# Changes to a nanobody against an ABM domain protein

The target, an ABM domain-containing protein from Actinomycetota: MLIVTARVRLQTGKSQEFLEAVRVMKPQVMNDPGAIEYSLHRSADEPDMFLFYERYETNEAFDYHLSTAHFKVLAGQIDPLMAVPGEIGMWVEELL

The starting nanobody: EVQLVESGGGLVQAGGSLRLSCAASGFTGWFYTMTWYRQAPGKEREWVAAIDPYGRTKYADSVKGRFTISRDNSKNTVYLQMNSLKPEDTAVYYCNVEQHGEDDDDEDYWGQGTQVTVSS

Co-folded model of the target and the binder:
């Protein structure tokens, strides 16, 4: 399992527009082959800071997701709402 | 509002090296795949290498082991390090970002290109 995290800091007053864009896109991601989880979390301490938490079966499933029109639409919609570049992490699930 | 500007091209002897840069502006989030293409005279534009937002790389077979793509998110810049250059690498090199438009699903952003000429 591939785990992807993206931390997003928004410009002040942009969270409603951001949340709506993600709400529209999320159901489409769940139809991407090998997409297992796609969750958005707000920081407990910072009202304009968010975390994407994503799970994919394989790197190829994640490649497919990045190639979709709905990913590209979301990227274009949220980019002007961000205050700084996103902080991105990739993780491999440990079997315990 | 997205602009891509390539630089670093030039004339080099076979076996030499060049480093191309693609400076991007109009982005804040950096959630796009950046791709290098090249076009030799009289040929179709050919895909060369790509780097995704997460730093994963892919290469055309003709350049594997010789070219390295990298990115610096703090500068919104992607690099193509080209080693062991061959006359066949002579082309105009372009960087590209594909973005789905609001009313059009084939919006691409391209730089003007930078010429690479490899002499024998």
């Amino acid at each position: 399992m591939l785990i992807v995290t993206a931390r997003v800091r928004l410009q002040t007053g942009k969270s409603q527009e951001f949340l709506e864009a993600v709400r529209v896109m999320k159901p489409q991601v769940m139809n991407d082959p090998g997409a297992i989880e796609y969750s958005l979390h707000r920081s407990a301490d910072e009202p304009d800071m968010f975390l994407f938490y994503e799970r994919y079966e394989t790197n190829e499933a994640f490649d497919y997701h990045l190639s979709t029109a709905h990913f590209k639409v979301l990227a274009g919609q949220i980019d002007p709402l961000m205050a700084v570049p996103g902080e991105i992490g990739m993780w491999v699930e440990e079997l315990l | 509002e997205v602009q891509l500007v390539e630089s670093g091209g030039g004339l080099v002897q076979a076996g030499g090296s060049l480093r191309l840069s693609c400076a991007a502006s109009g982005f804040t989030g950096w959630f796009y795949t950046m791709t290098w293409y090249r076009q030799a005279p009289g040929k179709e534009r050919e895909w060369v290498a790509a780097i995704d937002p997460y730093g994963r790389t892919k290469y055309a077979d003709s350049v594997k082991g010789r070219f390295t793509i990298s990115r610096d998110n703090s500068k919104n810049t992607v690099y193509l390090q080209m080693n062991s250059l061959k006359p066949e690498d002579t082309a105009v090199y372009y960087c590209n970002v594909e973005q789905h438009g609001e009313d059009d699903d084939d919006e691409d952003y391209w730089g003007q290109g930078t010429q690479v000429t490899v002499s024998s």

The site combined a hydrophobic patch on the target (Val4, Phe62, Leu66, Ile88, Met90), a helical stretch from Phe71 to Pro80, and the loop around Met82 and Pro85. The nanobody's CDR1 lay near the target's Asp79, CDR2 covered the patch, and CDR3 reached the target's Lys72. Residues are numbered sequentially, not by an antibody scheme.

All structures and binding changes here were predicted by computer, not measured. Each mutant was compared with its parent, the best design up to that point.

## Phenylalanine in place of Trp30, glycine in place of Asp104

The nanobody's Trp30, in CDR1, only grazed the target's Asp79, and Asp104, in CDR3, had no lasting contact. With both changed, the modelled interaction got stronger, and this mutant became the parent.

Phe30 made a backbone hydrogen bond to Asp79 and lay against the target's Met82 and Pro85, while Gly104 brushed the helix. The binder's Phe31 traded the target's Met82 for Phe71, and framework Asn73 reached Pro85. The smaller ring may have fitted the loop better, though the two changes were not separated.

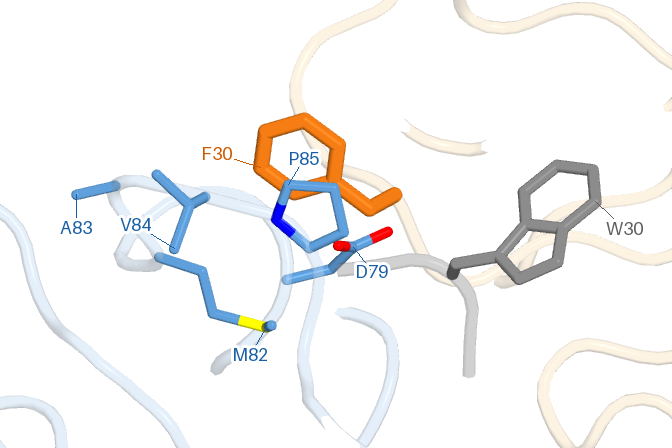
Phenylalanine in place of Trp30 near Asp79, Met82 and Pro85, with the old side chain gray, the new one orange and target residues blue. The close-ups each come from a single predicted structure, whose polar contacts are dashed; a bond that most other predictions lack is treated as absent in the text.

## Isoleucine in place of Thr28

In the new parent, Thr28 of CDR1 made only glancing contact with the target's Asp79. Computed binding was essentially unchanged with isoleucine there, and the parent stayed. Ile28 was just as peripheral, so its hydrophobic side chain apparently had little to rest on.

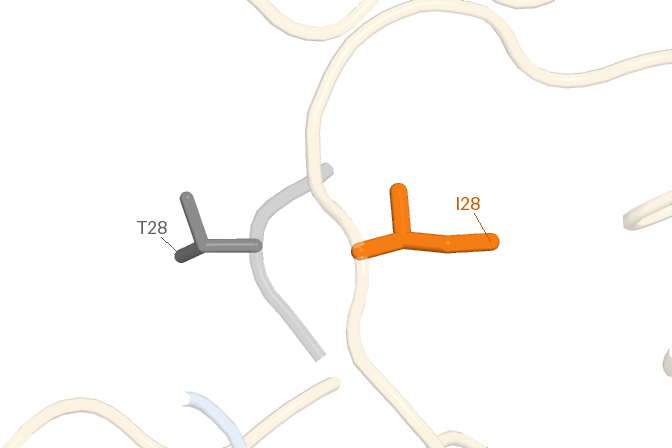
Isoleucine in place of Thr28, with the old binder laid onto the new pose and no target residue near enough to draw.

## Isoleucine in place of Thr28, serine in place of Gly29

Both old CDR1 residues skimmed the target's Asp79. The modelled interaction got weaker, and the pair was dropped. Ser29 hydrogen-bonded to Asp79, while Ile28 had no consistent partner. Since isoleucine alone had been neutral, serine was the likelier cause despite its new bond.

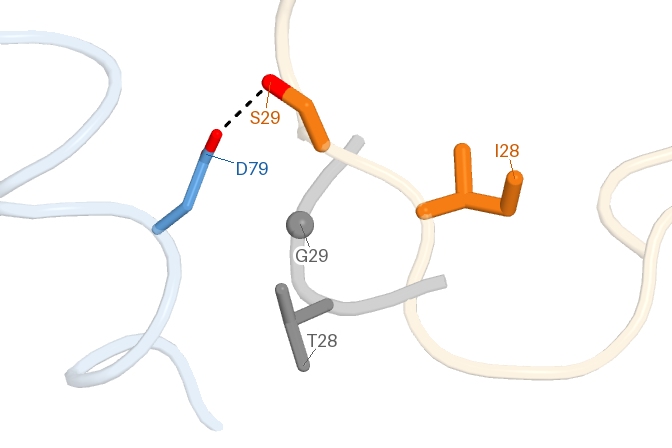
Serine in place of Gly29 and isoleucine in place of Thr28 near Asp79, with the old binder laid onto the new pose.

## Serine in place of Gly29

This mutant changed only Gly29, which sat at the edge of the target's Asp79. Computed binding fell sharply, and the complex could not be modelled reliably. Glycine allows backbone angles that other residues resist, and CDR1 may have depended on that freedom.

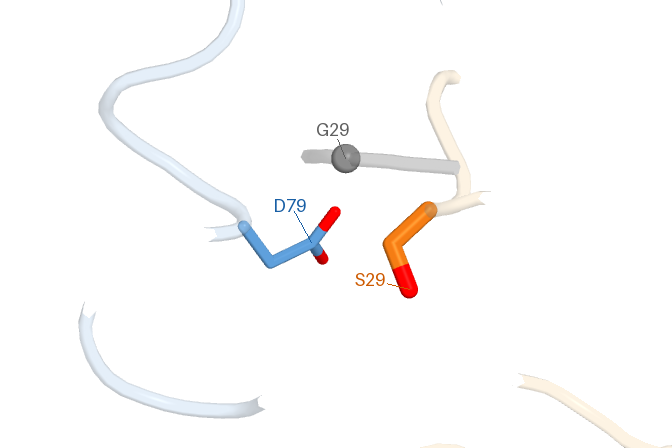
Serine in place of Gly29, beside the target's Asp79.

## Isoleucine in place of Thr28, lysine in place of Glu102

Thr28 grazed the target's Asp79, and Glu102 in CDR3 lightly met its Val73, Gly76 and Gln77. The modelled interaction held about level, so the parent was retained. Lys102 kept the same faint contacts and Ile28 had no steady ones, suggesting that charge at 102 mattered little.

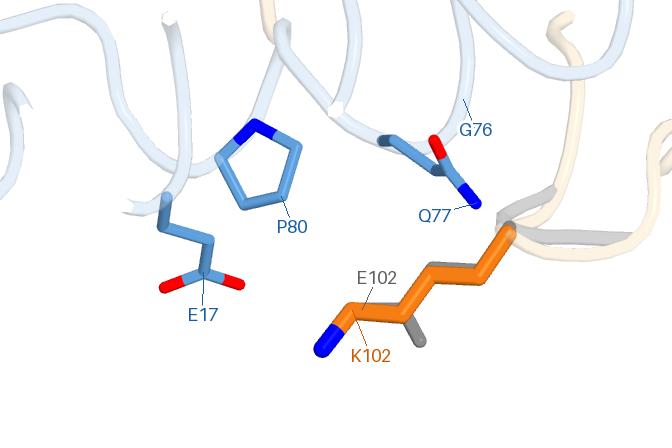
Lysine in place of Glu102, with the target's Glu17, Gly76, Gln77 and Pro80.

## Serine in place of Gly29, phenylalanine in place of His100

Gly29 bordered the target's Asp79, while His100 in CDR3 rested on its Lys72 and Ala75. Computed binding went down steeply, and the mutant was set aside.

Ser29 pressed against Asp79 and hydrogen-bonded to it through backbone and side chain, and Phe100 added the target's Phe71 to histidine's contacts. These contacts did not explain the loss. Serine had been costly alone, so the result said little about Phe100.

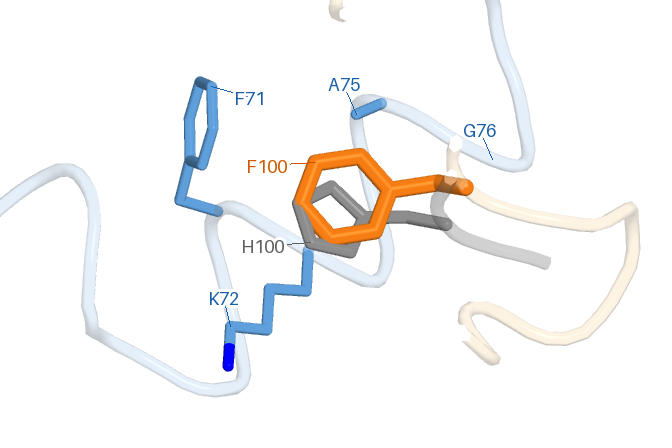
Phenylalanine in place of His100, with the target's Phe71, Lys72, Ala75 and Gly76.

## Isoleucine in place of Thr28, arginine in place of Gln99

Thr28 lay just within reach of the target's Asp79, to which Gln99 in CDR3 made a hydrogen bond. Computed binding went up, and both changes passed into the next parent.

Ile28 remained marginal and Arg99 had no stable contact, but the binder's Phe27 now settled on the target's Asp79 and Pro80. Isoleucine's earlier neutrality pointed toward arginine, whose positive charge may have suited the nearby aspartate, although it was never tried alone.

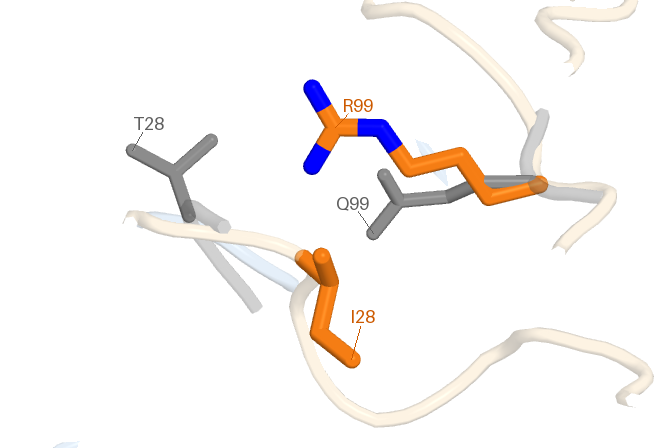
Isoleucine in place of Thr28 and arginine in place of Gln99, with the old binder laid onto the new pose and no target residue near enough to draw.

## Lysine in place of Tyr54, tyrosine in place of Arg56

In CDR2, Tyr54 covered the target's Val4, Phe62, Leu66 and Ile88. Arg56 lay across its Phe62 and Met90 and formed a salt bridge with Asp63. The modelled interaction became much weaker, and neither change was kept.

Lys54 took over the salt bridge and met Phe62, Leu66 and Met90, but missed Val4 and Ile88. Tyr56 reached only Met90. The framework gained contacts with the target's loop, while CDR1 lost those with Ile78, Pro80 and Pro85. Moving the charge probably left the hydrophobic patch poorly filled.

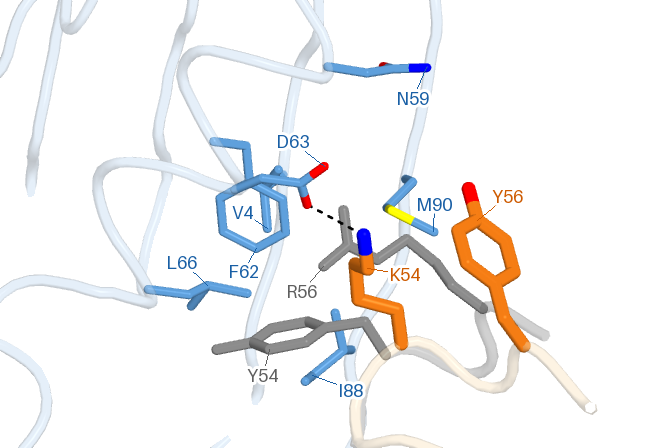
Lysine in place of Tyr54 and tyrosine in place of Arg56, with the target's Val4, Phe62, Asp63, Leu66, Ile88 and Met90.

## Aspartate in place of Pro53, lysine in place of Arg56

Pro53 in CDR2 brushed the target's Ile88, and Arg56 held the salt bridge to its Asp63. A large drop in computed binding followed, with no dependable pose. Aspartate put a charge near hydrophobic surface and removed proline's rigidity, while lysine lacked arginine's flat end group. Either could have been responsible.

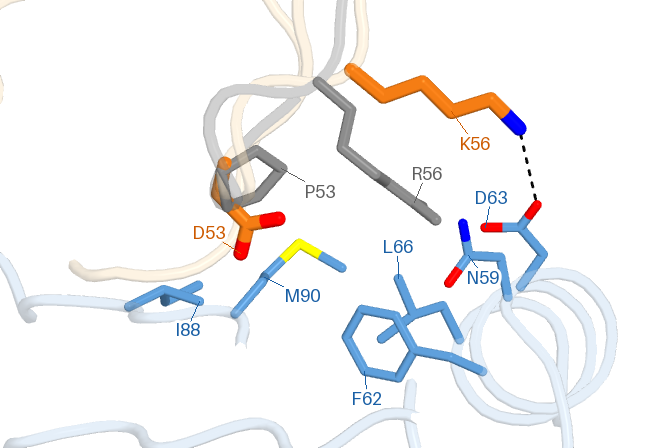
Lysine in place of Arg56 and aspartate in place of Pro53, with the target's Phe62, Asp63, Ile88 and Met90.

## Lysine in place of Phe31

Phe31 in CDR1 nestled among the target's Phe71, Ala75, Ile78 and Asp79, with a backbone hydrogen bond to Asp79. Lysine made the modelled interaction far weaker, and the binder's placement became uncertain. Even with an aspartate close by, this mostly nonpolar hollow seemed to need a ring rather than a charge.

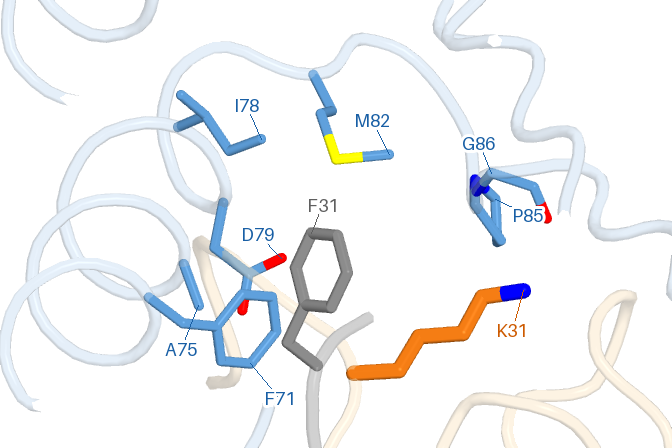
Lysine in place of Phe31, laid onto the earlier pose, with the target's Phe71, Ala75, Ile78 and Asp79.

## Arginine in place of Tyr54

Here the only change was to Tyr54, whose ring sat on the target's Val4, Phe62, Leu66 and Ile88. Computed binding went down heavily, and no trustworthy pose emerged. Burying a charge on these hydrophobic residues was likely unfavorable.

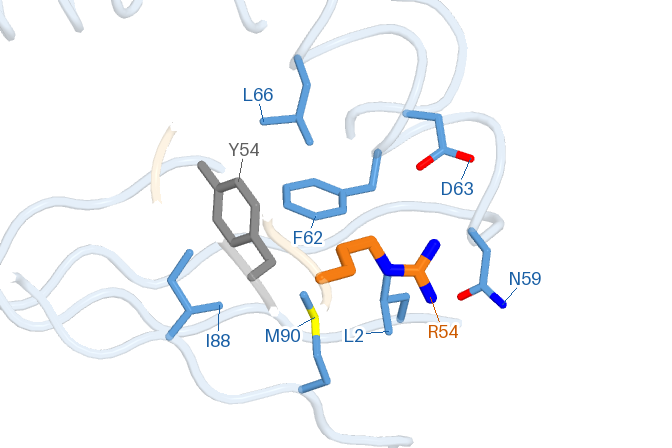
Arginine in place of Tyr54, with the target's Phe62, Asp63, Leu66, Ile88 and Met90.

## Arginine in place of Gly101, valine in place of Glu102

Both CDR3 residues skirted the target's helix, Gly101 near Lys72 and Gly76, and Glu102 near Val73, Gly76, Gln77 and Pro80. The modelled interaction weakened greatly, leaving the parent in place.

Val102 leaned on Val73, but Arg101 found no steady partner. The binder's Phe27 came off Pro80, and its Phe30 and Asn73 came off Pro85. A reshaped CDR3 may have disturbed the wider fit, though neither change was isolated.

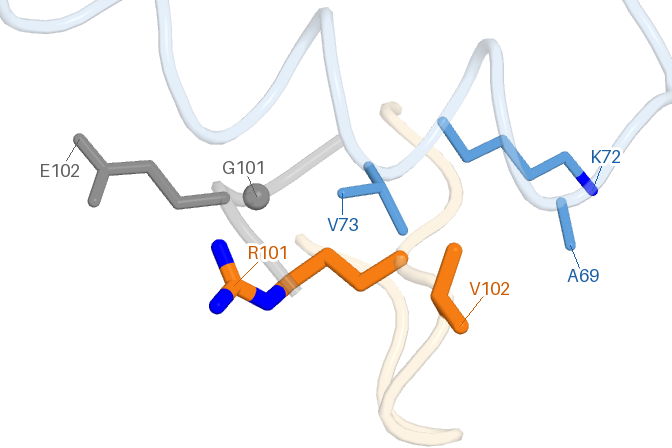
Valine in place of Glu102 and arginine in place of Gly101, with the old binder laid onto the new pose and the target's Ala69, Lys72 and Val73.

## Valine in place of Gly29, serine in place of Gly104

Gly29 was in slight contact with the target's Asp79, and Gly104 with its Lys72 and Val73. Computed binding was far lower, and the model settled on no clear pose. Branched valine plausibly strained CDR1 as serine seemed to, so the effect of Ser104 remained unknown.

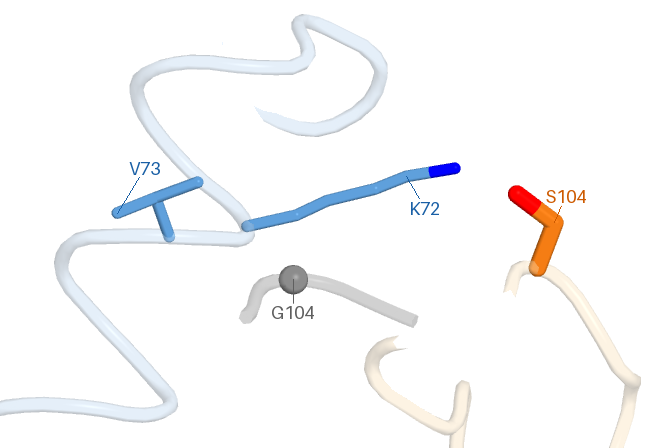
Serine in place of Gly104, laid onto the earlier pose, with the target's Lys72 and Val73.

## Aspartate in place of Tyr54

This change replaced the ring lying on the target's Val4, Phe62, Leu66 and Ile88. The modelled interaction got much weaker, with no reliable pose. Short, charged aspartate could probably cover little of the patch, and may have been repelled by the target's Asp63.

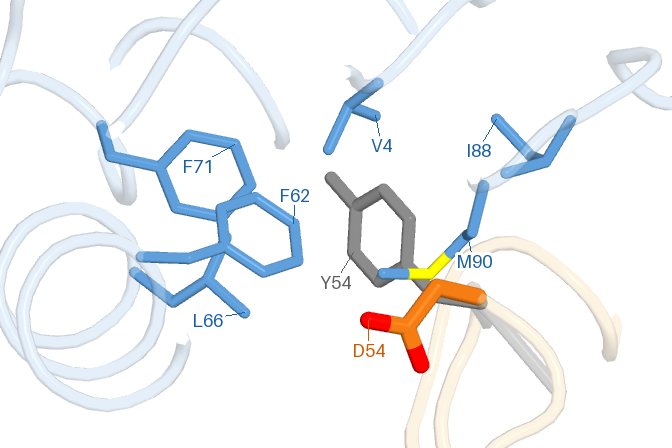
Aspartate in place of Tyr54, laid onto the earlier pose, with the target's Val4, Phe62, Leu66 and Ile88.

## Methionine in place of Tyr54, glutamate in place of His100

Tyr54 occupied the hydrophobic patch, and His100 rested on the target's Lys72. Computed binding dropped a long way, and the pair was discarded.

The pose shifted. Met54 met the target's Phe62, Ile88 and Met90 but not Val4 or Leu66, and Glu100 lay on Ala69 and Val73 instead of pairing with Lys72. The binder's Tyr32 gained Ala75, but Phe31 lost Asp79 and Phe27 lost Pro80. Losing either ring might have unseated the binder.

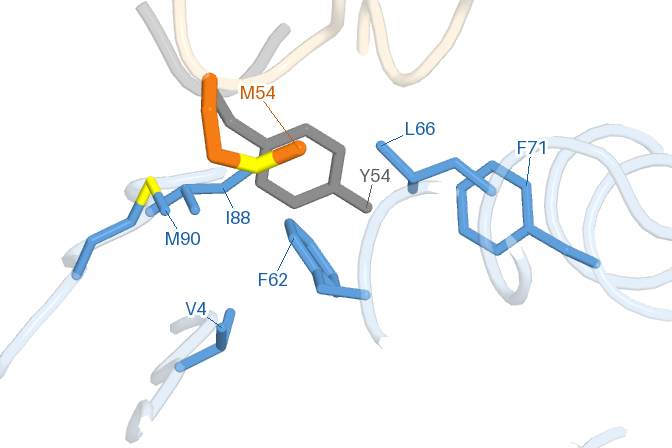
Methionine in place of Tyr54, with the target's Val4, Phe62, Leu66, Ile88 and Met90.

## Phenylalanine in place of His100

His100, lying against the target's Lys72, was now changed alone. The modelled interaction got stronger, and the change was kept. Phe100 had the same partner, so the contacts did not explain the gain, though a less polar ring may have suited lysine's hydrocarbon stem. This also supported blaming Ser29 for the earlier paired loss.

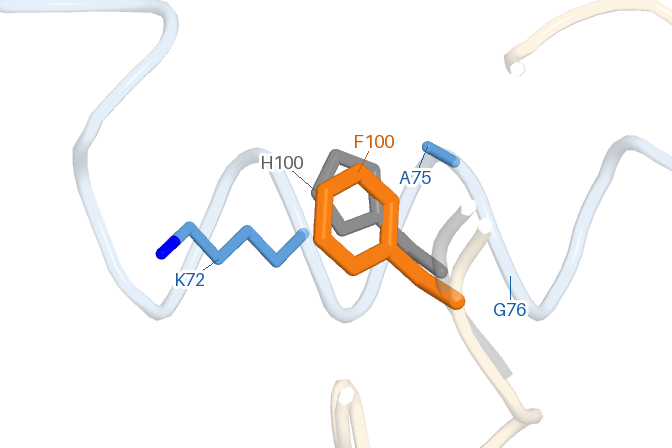
Phenylalanine in place of His100, with the target's Lys72, Ala75 and Gly76.

## The resulting nanobody

The best design overall: EVQLVESGGGLVQAGGSLRLSCAASGFIGFFYTMTWYRQAPGKEREWVAAIDPYGRTKYADSVKGRFTISRDNSKNTVYLQMNSLKPEDTAVYYCNVERFGEDGDDEDYWGQGTQVTVSS

It carried Ile28, Phe30, Arg99, Phe100 and Gly104. Its interface was predicted with confidence, and computed binding was far above that of the start. In this model, Arg99 formed a salt bridge with the target's Asp79.

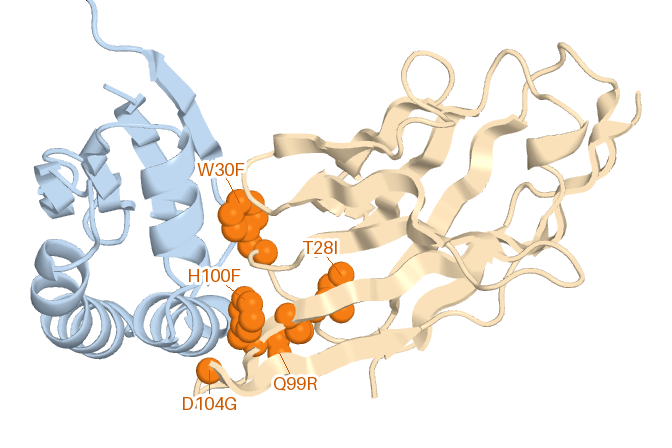
The whole final complex, with the target pale blue, the binder pale orange and side chains that differ from the start as orange spheres.

## What the target wants

The predictions favored aromatic rings on the target's nonpolar surfaces: Tyr54 on the Val4, Phe62, Leu66 and Ile88 patch, Phe31 against Phe71, Ala75 and Ile78, Phe30 along the Met82 to Ile88 stretch, Phe27 on Pro80, and Phe100 on Lys72. The binder's Arg56 and Arg99 paired with the target's Asp63 and Asp79, and the backbone at binder positions 30 and 31 also bonded to Asp79.

The predictions disfavored charges at binder positions 31 and 54, and both replacements tried for Gly29, even where a hydrogen bond was gained. Isoleucine at 28 and lysine at 102 made little difference, while the binder's Pro53, Arg56 and Gly101 were changed only in unfavorable pairs and are safest left alone.